# Designing a minibinder for shikimate kinase

The target is shikimate kinase from a Fulvivirga species.

Target sequence: MTFLPPGKSQNSLDKIFFIGMPGSGKSTLGREVAIEYGLMFLDLDEEIEKRENKTIKEIFEAEGEDYFRQAEKRELEKITLQHPKFLLSTGGGTPCFYDNMTFINAHGLSVFIDVPLDHLIKRLRATDLAQRPKIGIENDLFQQLEITYRERIDIYRKAKIKITGPEITVMDVVTALDLK

Starting binder: MKTEEEKKEERREEINEEFQEKNKKLFKKYQEILKEGKEEFADDEEALEEFKKELRKKRRKDHHELQDEFLELFD

Modelled complex:
């Protein structure tokens, strides 16, 4: 007979939040992990886009960053309070604004998908080559990615679980979640 | 007598419980298909890996469709 006694097993996998840099593969990995645990999978950026009936780019252009970050906070809180069980892939900036990281840790299990910066840059270069990147713009983008990473890493490290590696697999995540 | 907020929370839990039950059936279905495929392709590693790849695509699609059905109920 198996059942989950109160206490250690109740740090339950009801609400899981993936955080990390853009390009870390949070949404792809998160969907697969959600399937393994029978959770609904939600992508915060997609949910914001559905709510606003605009892409993220259109929101920034029409309303600006302050508006986007407020919409991000509202949607994070709405998803978290309306759904009893889920895996939510957050945007790269989500935990870094307002009280969002504190809110995430108060409501569930935060998981930092920690892909080293050099691998994120390699992934970005591969995408740029497929889309005919412009010379010069690549250098500015990579420098901005590095600056963003340094600004955000201390917030990401507040996650309850950190999984580090260039090629993080579903099994890596499952193993880390089972040990928690 | 239950408040409106208590009724909403009970409904959310019911929706999620039904999703969980149906998702467990999907999991069991795909575990059986995987077992059969491992037996069928036991001696052909390339065929087995292609089978697993296509099975994961089908499982993802079914999970997504099931989830879409249930997410609409939380409005």
């Amino acid at each position: 007979m198996t059942f989950l006694p109160p206490g250690k097993s109740q740090n339950s996998l009801d609400k899981i939040f993936f955080i990390g840099m853009p390009g870390s593969g949070k949404s792809t990995l998160g969907r697969e992990v959600a399937i393994e645990y029978g959770l609904m999978f939600l992508d915060l950026d997609e949910e914001i886009e559905k709510r606003e009936n605009k892409t993220i780019k259109e929101i920034f252009e029409a309303e600006g960053e302050d508006y986007f970050r407020q919409a991000e906070k509202r949607e994070l809180e709405k998803i978290t309070l309306q759904h009893p069980k889920f895996l939510l892939s957050t945007g790269g900036g989500t935990p870094c604004f307002y009280d969002n990281m504190t809110f995430i840790n108060a409501h569930g299990l935060s998981v930092f998908i920690d892909v080293p910066l050099d691998h994120l840059i390699k992934r970005l270069r591969a995408t740029d080559l497929a889309q005919r990147p412009k010379i010069g713009i690549e250098n500015d983008l990579f420098q901005q990615l590095e600056i963003t990473y340094r600004e955000r890493i201390d917030i990401y490290r507040k996650a309850k679980i950190k999984i580090t590696g260039p090629e993080i697999t579903v099994m890596d995540v499952v193993t880390a979640l089972d040990l928690k | 007598m239950k408040t409106e907020e208590e009724k909403k929370e009970e409904r959310r839990e019911e929706i999620n419980e039904e999703f969980q039950e149906k998702n467990k059936k999907l999991f069991k279905k795909y575990q059986e298909i995987l077992k059969e495929g491992k037996e069928e392709f036991a001696d052909d590693e390339e065929a087995l890996e292609e089978f697993k790849k296509e099975l994961r695509k089908k499982r993802r699609k079914d999970h997504h469709e099931l989830q879409d059905e249930f997410l609409e109920l939380f409005d």

All structures and binding outcomes here are computed, not measured.

## Arg12→Trp + Asn23→Arg

In the binder's first helix, Arg12 rests against target Gln82 and Asn23 against target Gly38. Does this mutant show higher predicted affinity than the starting design?

Result: No, lower. It finds no reliable binding pose, so contacts cannot show which substitution is responsible.

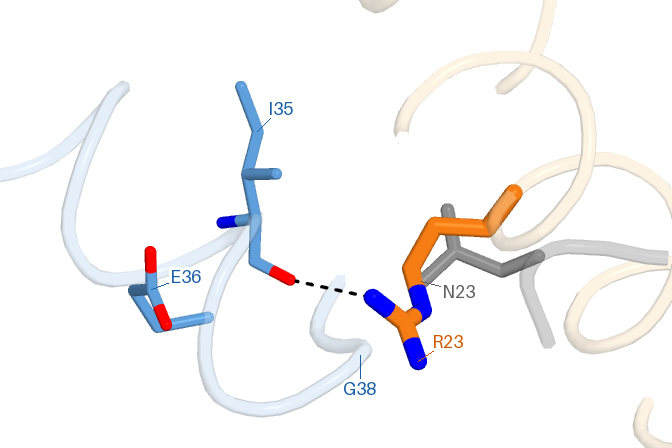
Asn23→Arg, with the old side chain gray, the new one orange, and target Ile35, Glu36 and Gly38 blue. In every panel, a dashed line is a polar contact in that particular model; the text follows the consensus of the predictions, so the two can differ.

## Ala42→Pro

Binder Ala42 sits in a loop without lasting target contact. Is the proline mutant predicted to be at least as good as the working design?

Result: Yes, about equal, though it is not adopted. Proline makes no lasting contact either, which probably explains the tolerance.

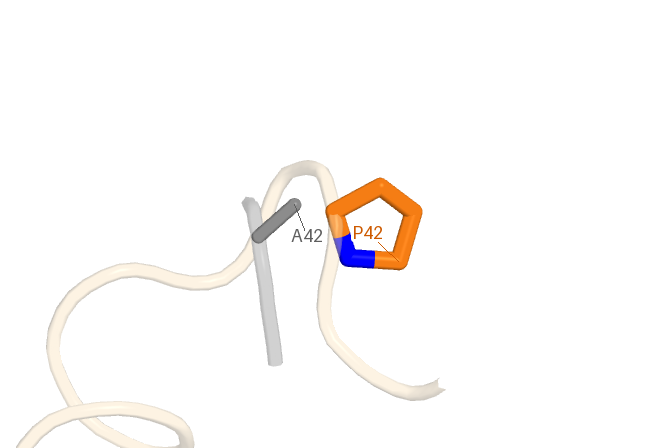
Ala42→Pro, with no target residue near enough to draw.

## Arg59→Tyr

Arg59, in the binder's second helix, touches target Ile35, hydrogen-bonds to its backbone and forms a salt bridge with target Glu36. How does tyrosine affect the computed favourability of binding?

Result: It goes down, and the pose becomes uncertain. Losing the positive charge beside Glu36 is a plausible cause.

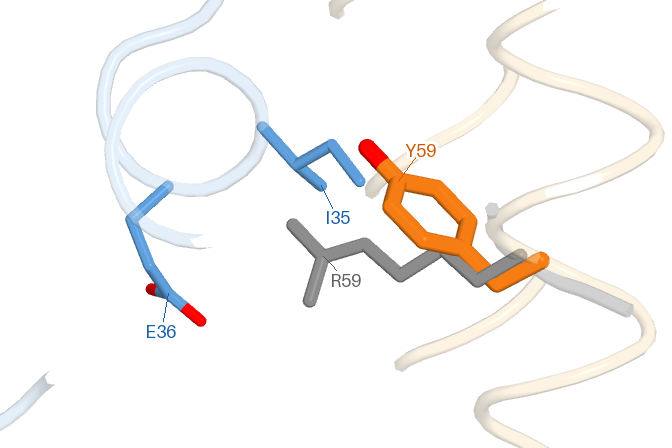
Arg59→Tyr, overlaid on the earlier pose, with target Ile35 and Glu36.

## Glu13→Asp + Phe19→Leu

On the binder's first helix, Glu13 meets target Pro84, and Phe19 lies against target Leu39 and Met40. Does this pair enhance predicted affinity?

Result: No, it diminishes it. No dependable pose emerges; either smaller side chain might fail to reach its partners.

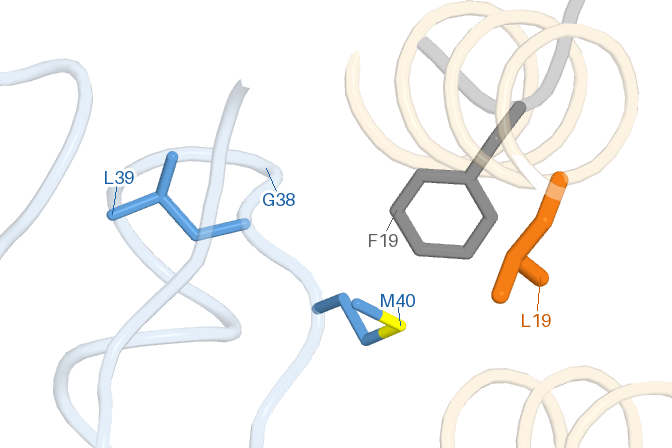
Phe19→Leu beside target Gly38, Leu39 and Met40.

## Asn16→Trp + Arg60→Lys

Binder Asn16 contacts target Pro84 and Lys85, while binder Arg60 pairs with target Glu32 and touches Ile35. Does this mutant at least match the working design in modelled binding?

Result: No, it falls short. Its placement is uncertain, leaving tryptophan's bulk and lysine's shorter reach as possible explanations.

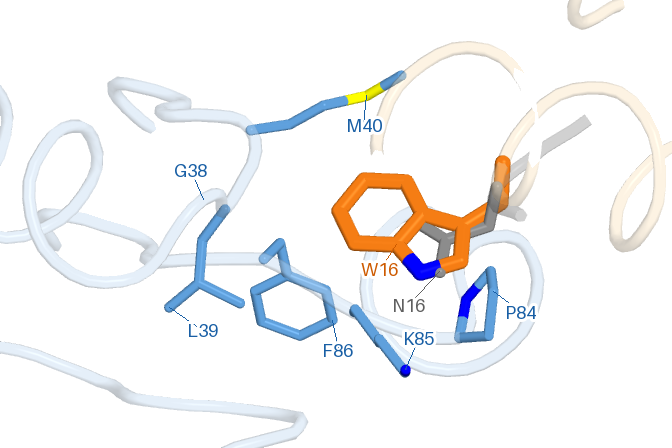
Asn16→Trp near target Met40, Pro84 and Lys85.

## Asn23→His + Gln67→Ile

Binder Asn23 touches target Gly38. Gln67, on the binder's second helix, meets target Met40 and Phe41, hydrogen-bonding to the latter's backbone. What happens to the predicted favourability of binding?

Result: It drops, with no trustworthy pose. Isoleucine's side chain cannot hydrogen-bond, which may matter, though histidine could contribute.

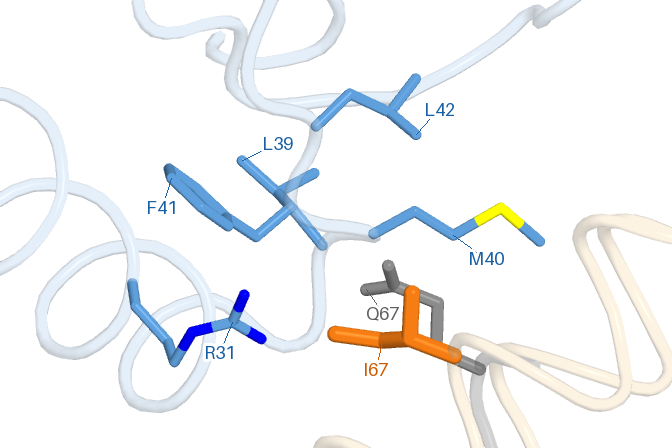
Gln67→Ile, overlaid on the earlier pose, with target Met40 and Phe41.

## Arg12→Asn

Binder Arg12 leans on target Gln82. Does asparagine enhance predicted affinity?

Result: Yes, greatly, and this becomes the working design. Asn12 hydrogen-bonds to the Gln82 backbone and touches target Pro84. Binder Phe74 gains a backbone hydrogen bond to Gln82, while binder Arg59 loses its bond to target Ile35. A short amide probably fits here better than a bulky side chain.

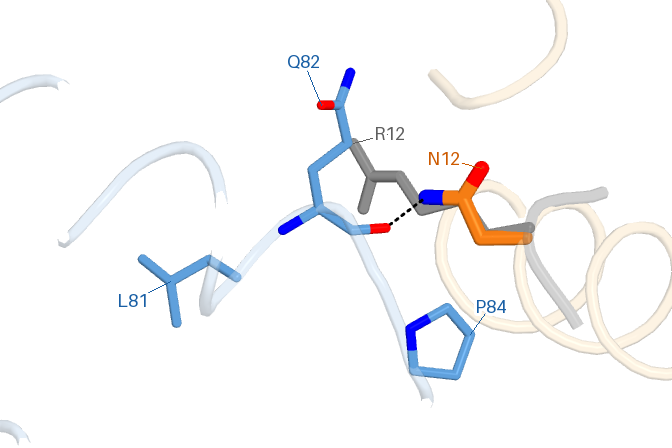
Arg12→Asn beside target Leu81, Gln82 and Pro84.

## Gln67→Asn

Binder Gln67 contacts target Met40 and Phe41 and bonds to the Phe41 backbone. Is the shorter amide predicted to do at least as well?

Result: No, it does worse, although Asn67 keeps those contacts. Binder His64 engages target Arg31, the backbone bond to target Gln82 passes from binder Phe74 to Asp75, and binder Asn12 leaves target Pro84. Shortening may shift the whole binder unfavourably.

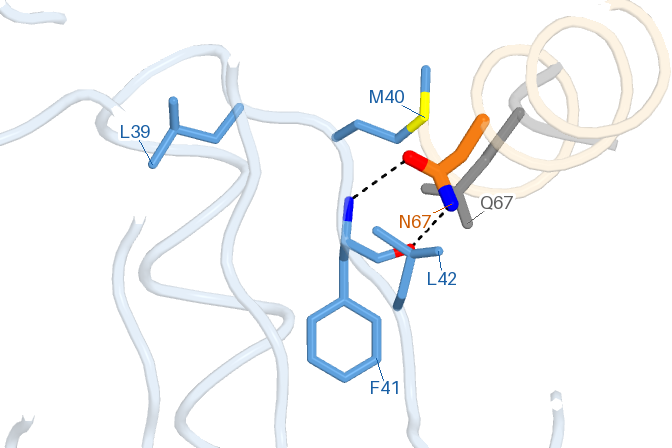
Gln67→Asn beside target Met40 and Phe41.

## His64→Asp + Asp75→Ser

Binder His64, on the second helix, grazes target Arg31, and the binder's terminal Asp75 grazes target Gln82. How does the computed favourability of binding respond?

Result: It is essentially unaffected, and the working design stays. Asp64 forms a salt bridge with Arg31, and Ser75 a backbone hydrogen bond to Gln82. The cost of displacing water may offset these gains.

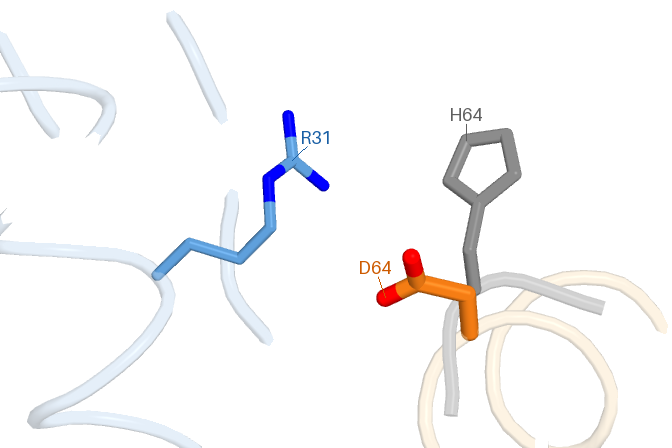
His64→Asp beside target Arg31.

## Gln31→Tyr + Gln67→Asn

Binder Gln31, on the first helix, has no regular partner, while binder Gln67 meets target Met40 and Phe41. Is predicted affinity enhanced?

Result: No, diminished. Tyr31 reaches target Pro5 and Pro6; Asn67 keeps its hydrogen bond but no longer nestles against Phe41. Despite new hydrogen bonds elsewhere, binder Phe74 again loses its bond to target Gln82. Asn67, unfavourable alone, is the likelier cause.

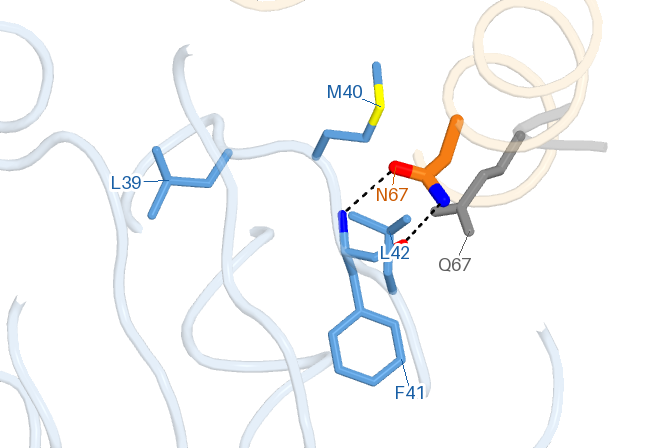
Gln67→Asn with target Leu39 through Leu42.

## Glu13→Asp + Gln20→Tyr + Phe74→Tyr + Asp75→Glu

Binder Glu13 touches target Pro84, and binder Gln20 target Lys85. In the binder's tail, Phe74 spans target Met40, Gln82, His83 and Pro84, and Asp75 brushes Gln82. Does modelled binding at least hold level?

Result: No, it falls short. Asp13 nearly loses Pro84, Tyr20 moves to target Gly38, and the tail's contacts persist. This suggests, without isolating it, a cost in the first helix.

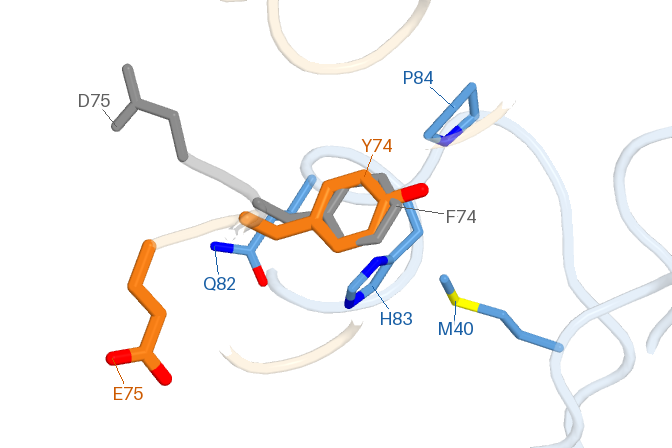
Phe74→Tyr + Asp75→Glu beside target Met40, Gln82, His83 and Pro84.

## Gln20→Glu + Leu34→Phe

Along the binder's first helix, Gln20 touches target Lys85 and Leu34 lacks a consistent partner. How is the predicted favourability of binding affected?

Result: It goes up, and both substitutions are kept. Glu20 forms a salt bridge with Lys85, and Phe34 reaches target Met1. Charge pairing, added hydrophobic contact or both could be responsible.

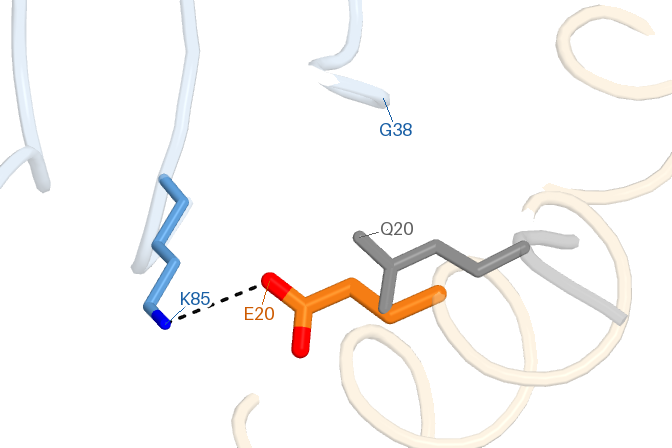
Gln20→Glu beside target Gly38 and Lys85.

## Glu20→Thr + Tyr30→Arg + Phe34→Met + Leu71→Val

Binder Glu20 pairs with target Lys85, binder Phe34 meets target Met1, and binder Leu71 covers target Met40 and Leu42. Binder Tyr30 has no stable contact. Does predicted affinity rise?

Result: No, it falls. Thr20 and Met34 lose their partners, Val71 retains only Met40, and Arg30 merely skims target Ile35. The lost contacts probably add up.

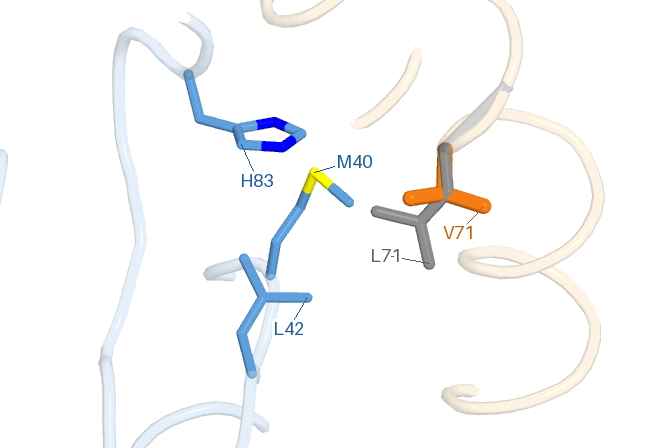
Leu71→Val beside target Met40, Leu42 and His83.

## Asn23→Met + Phe27→His + His63→Phe + His64→Asp

Binder Asn23 and Phe27 touch target Gly38 and Pro6, respectively. Binder His63 meets target Ile35 and bonds to the target's Leu39 backbone, while binder His64 grazes target Arg31. Is predicted binding at least as good as the working design's?

Result: Yes, and better; all four carry forward. Met23 stays on Gly38, His27 hydrogen-bonds to the Ile35 backbone, Phe63 lies against Ile35 and target Phe41, and Asp64 pairs with Arg31. Binder Asp75 adds a backbone bond to target Gln82. Since Asp64 brought no gain alongside Ser75, the other substitutions may matter more.

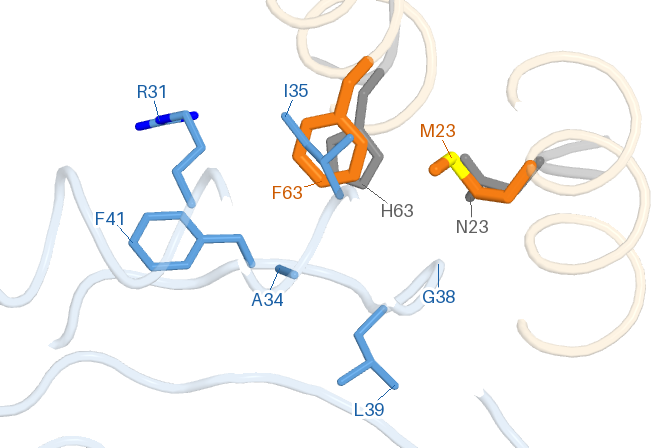
His63→Phe + Asn23→Met near target Ile35, Gly38 and Phe41.

## Phe19→Tyr + Tyr30→Lys

Binder Phe19 covers target Leu39 and Met40, and binder Tyr30 now touches target Phe3. How does the computed favourability of binding change?

Result: It drops sharply. Tyr19 keeps only Met40 and Lys30 disengages. Binder Arg59 and Arg60 lose their salt bridges, Arg60 nears the like-charged target Arg31, and binder His27 loses its hydrogen bond. Either substitution may unseat the helices.

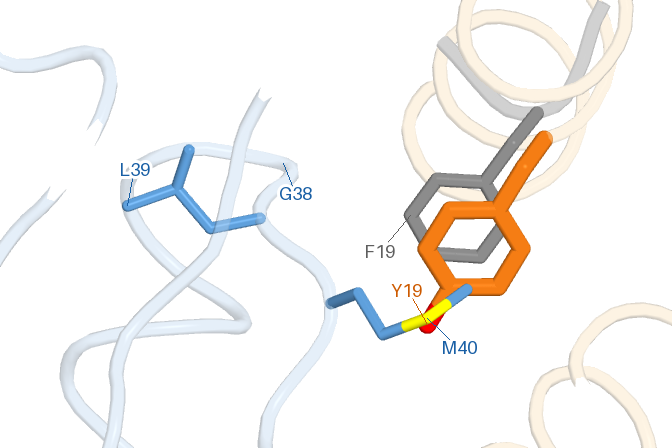
Phe19→Tyr beside target Gly38, Leu39 and Met40.

## Phe19→Met

The ring of binder Phe19 sits on target Leu39 and Met40. Does flexible methionine enhance predicted affinity?

Result: No, it greatly diminishes it. Met19 retains only Met40. Binder Asn12 loses target Gln82 and Pro84, while binder Asn16 and Met23 find new partners. The flat ring probably holds the first helix in position.

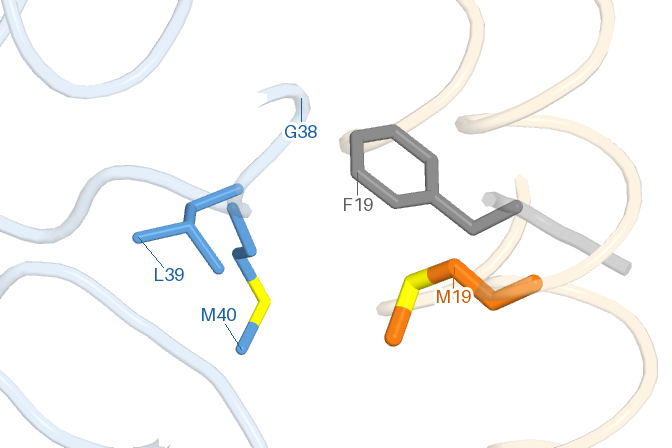
Phe19→Met beside target Gly38, Leu39 and Met40.

## Gln31→Leu + Phe74→Asn

Binder Gln31 now contacts target Phe3, and binder Phe74 spans target Met40 and Gln82 through Pro84. Does this mutant at least equal the working design in modelled binding?

Result: No, it falls far short. Asn74 keeps only target His83, and Leu31 scarcely reaches Phe3. Binder Asn12, Leu71 and Asp75 also lose contacts, despite gains elsewhere. Removing the ring seems the likelier cause, though it is not tested alone.

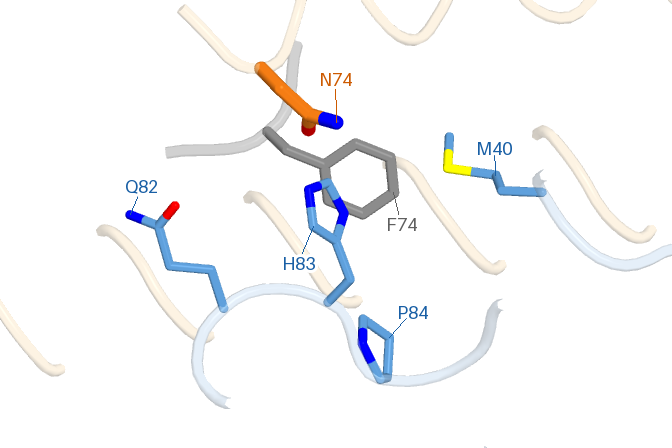
Phe74→Asn beside target Met40, Gln82, His83 and Pro84.

## What this target wants

The best design carries Arg12→Asn + Gln20→Glu + Asn23→Met + Phe27→His + Leu34→Phe + His63→Phe + His64→Asp. It is predicted to bind far better than the start, with a confidently modelled interface.

Final sequence: MKTEEEKKEERNEEINEEFEEKMKKLHKKYQEIFKEGKEEFADDEEALEEFKKELRKKRRKDFDELQDEFLELFD

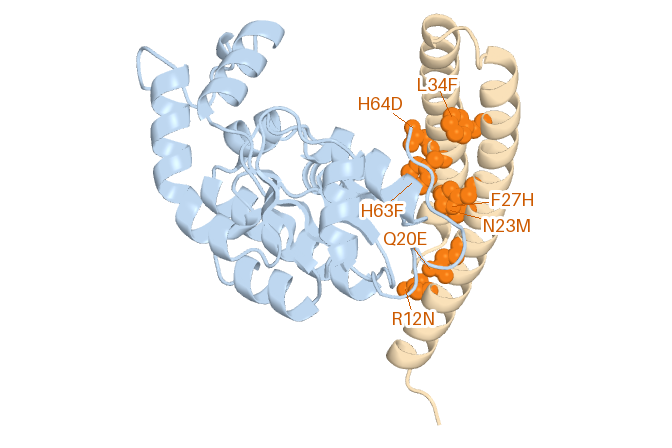
The final complex, with the target pale blue, the binder pale orange and substituted side chains as orange spheres.

The predictions favour a hydrophobic centre, with binder Phe19, Phe63, Leu71 and Phe74 covering target Leu39 through Leu42. They also favour amides that reach the target backbone: a short Asn12 for target Gln82 and a longer Gln67 for target Phe41. Around these, binder Arg59, Arg60, Glu20 and Asp64 complement target Glu36, Glu32, Lys85 and Arg31, respectively, while binder Tyr30 and Phe34 meet the target's N-terminus.

Single substitutions support Asn12, Phe19, Arg59 and Gln67 directly; the other preferences rest on combined changes. The predictions disfavour replacing Phe19, shortening Gln67, exchanging Arg59 for tyrosine and, less certainly, shrinking Leu71 or Phe74. An added contact does not by itself ensure better predicted binding.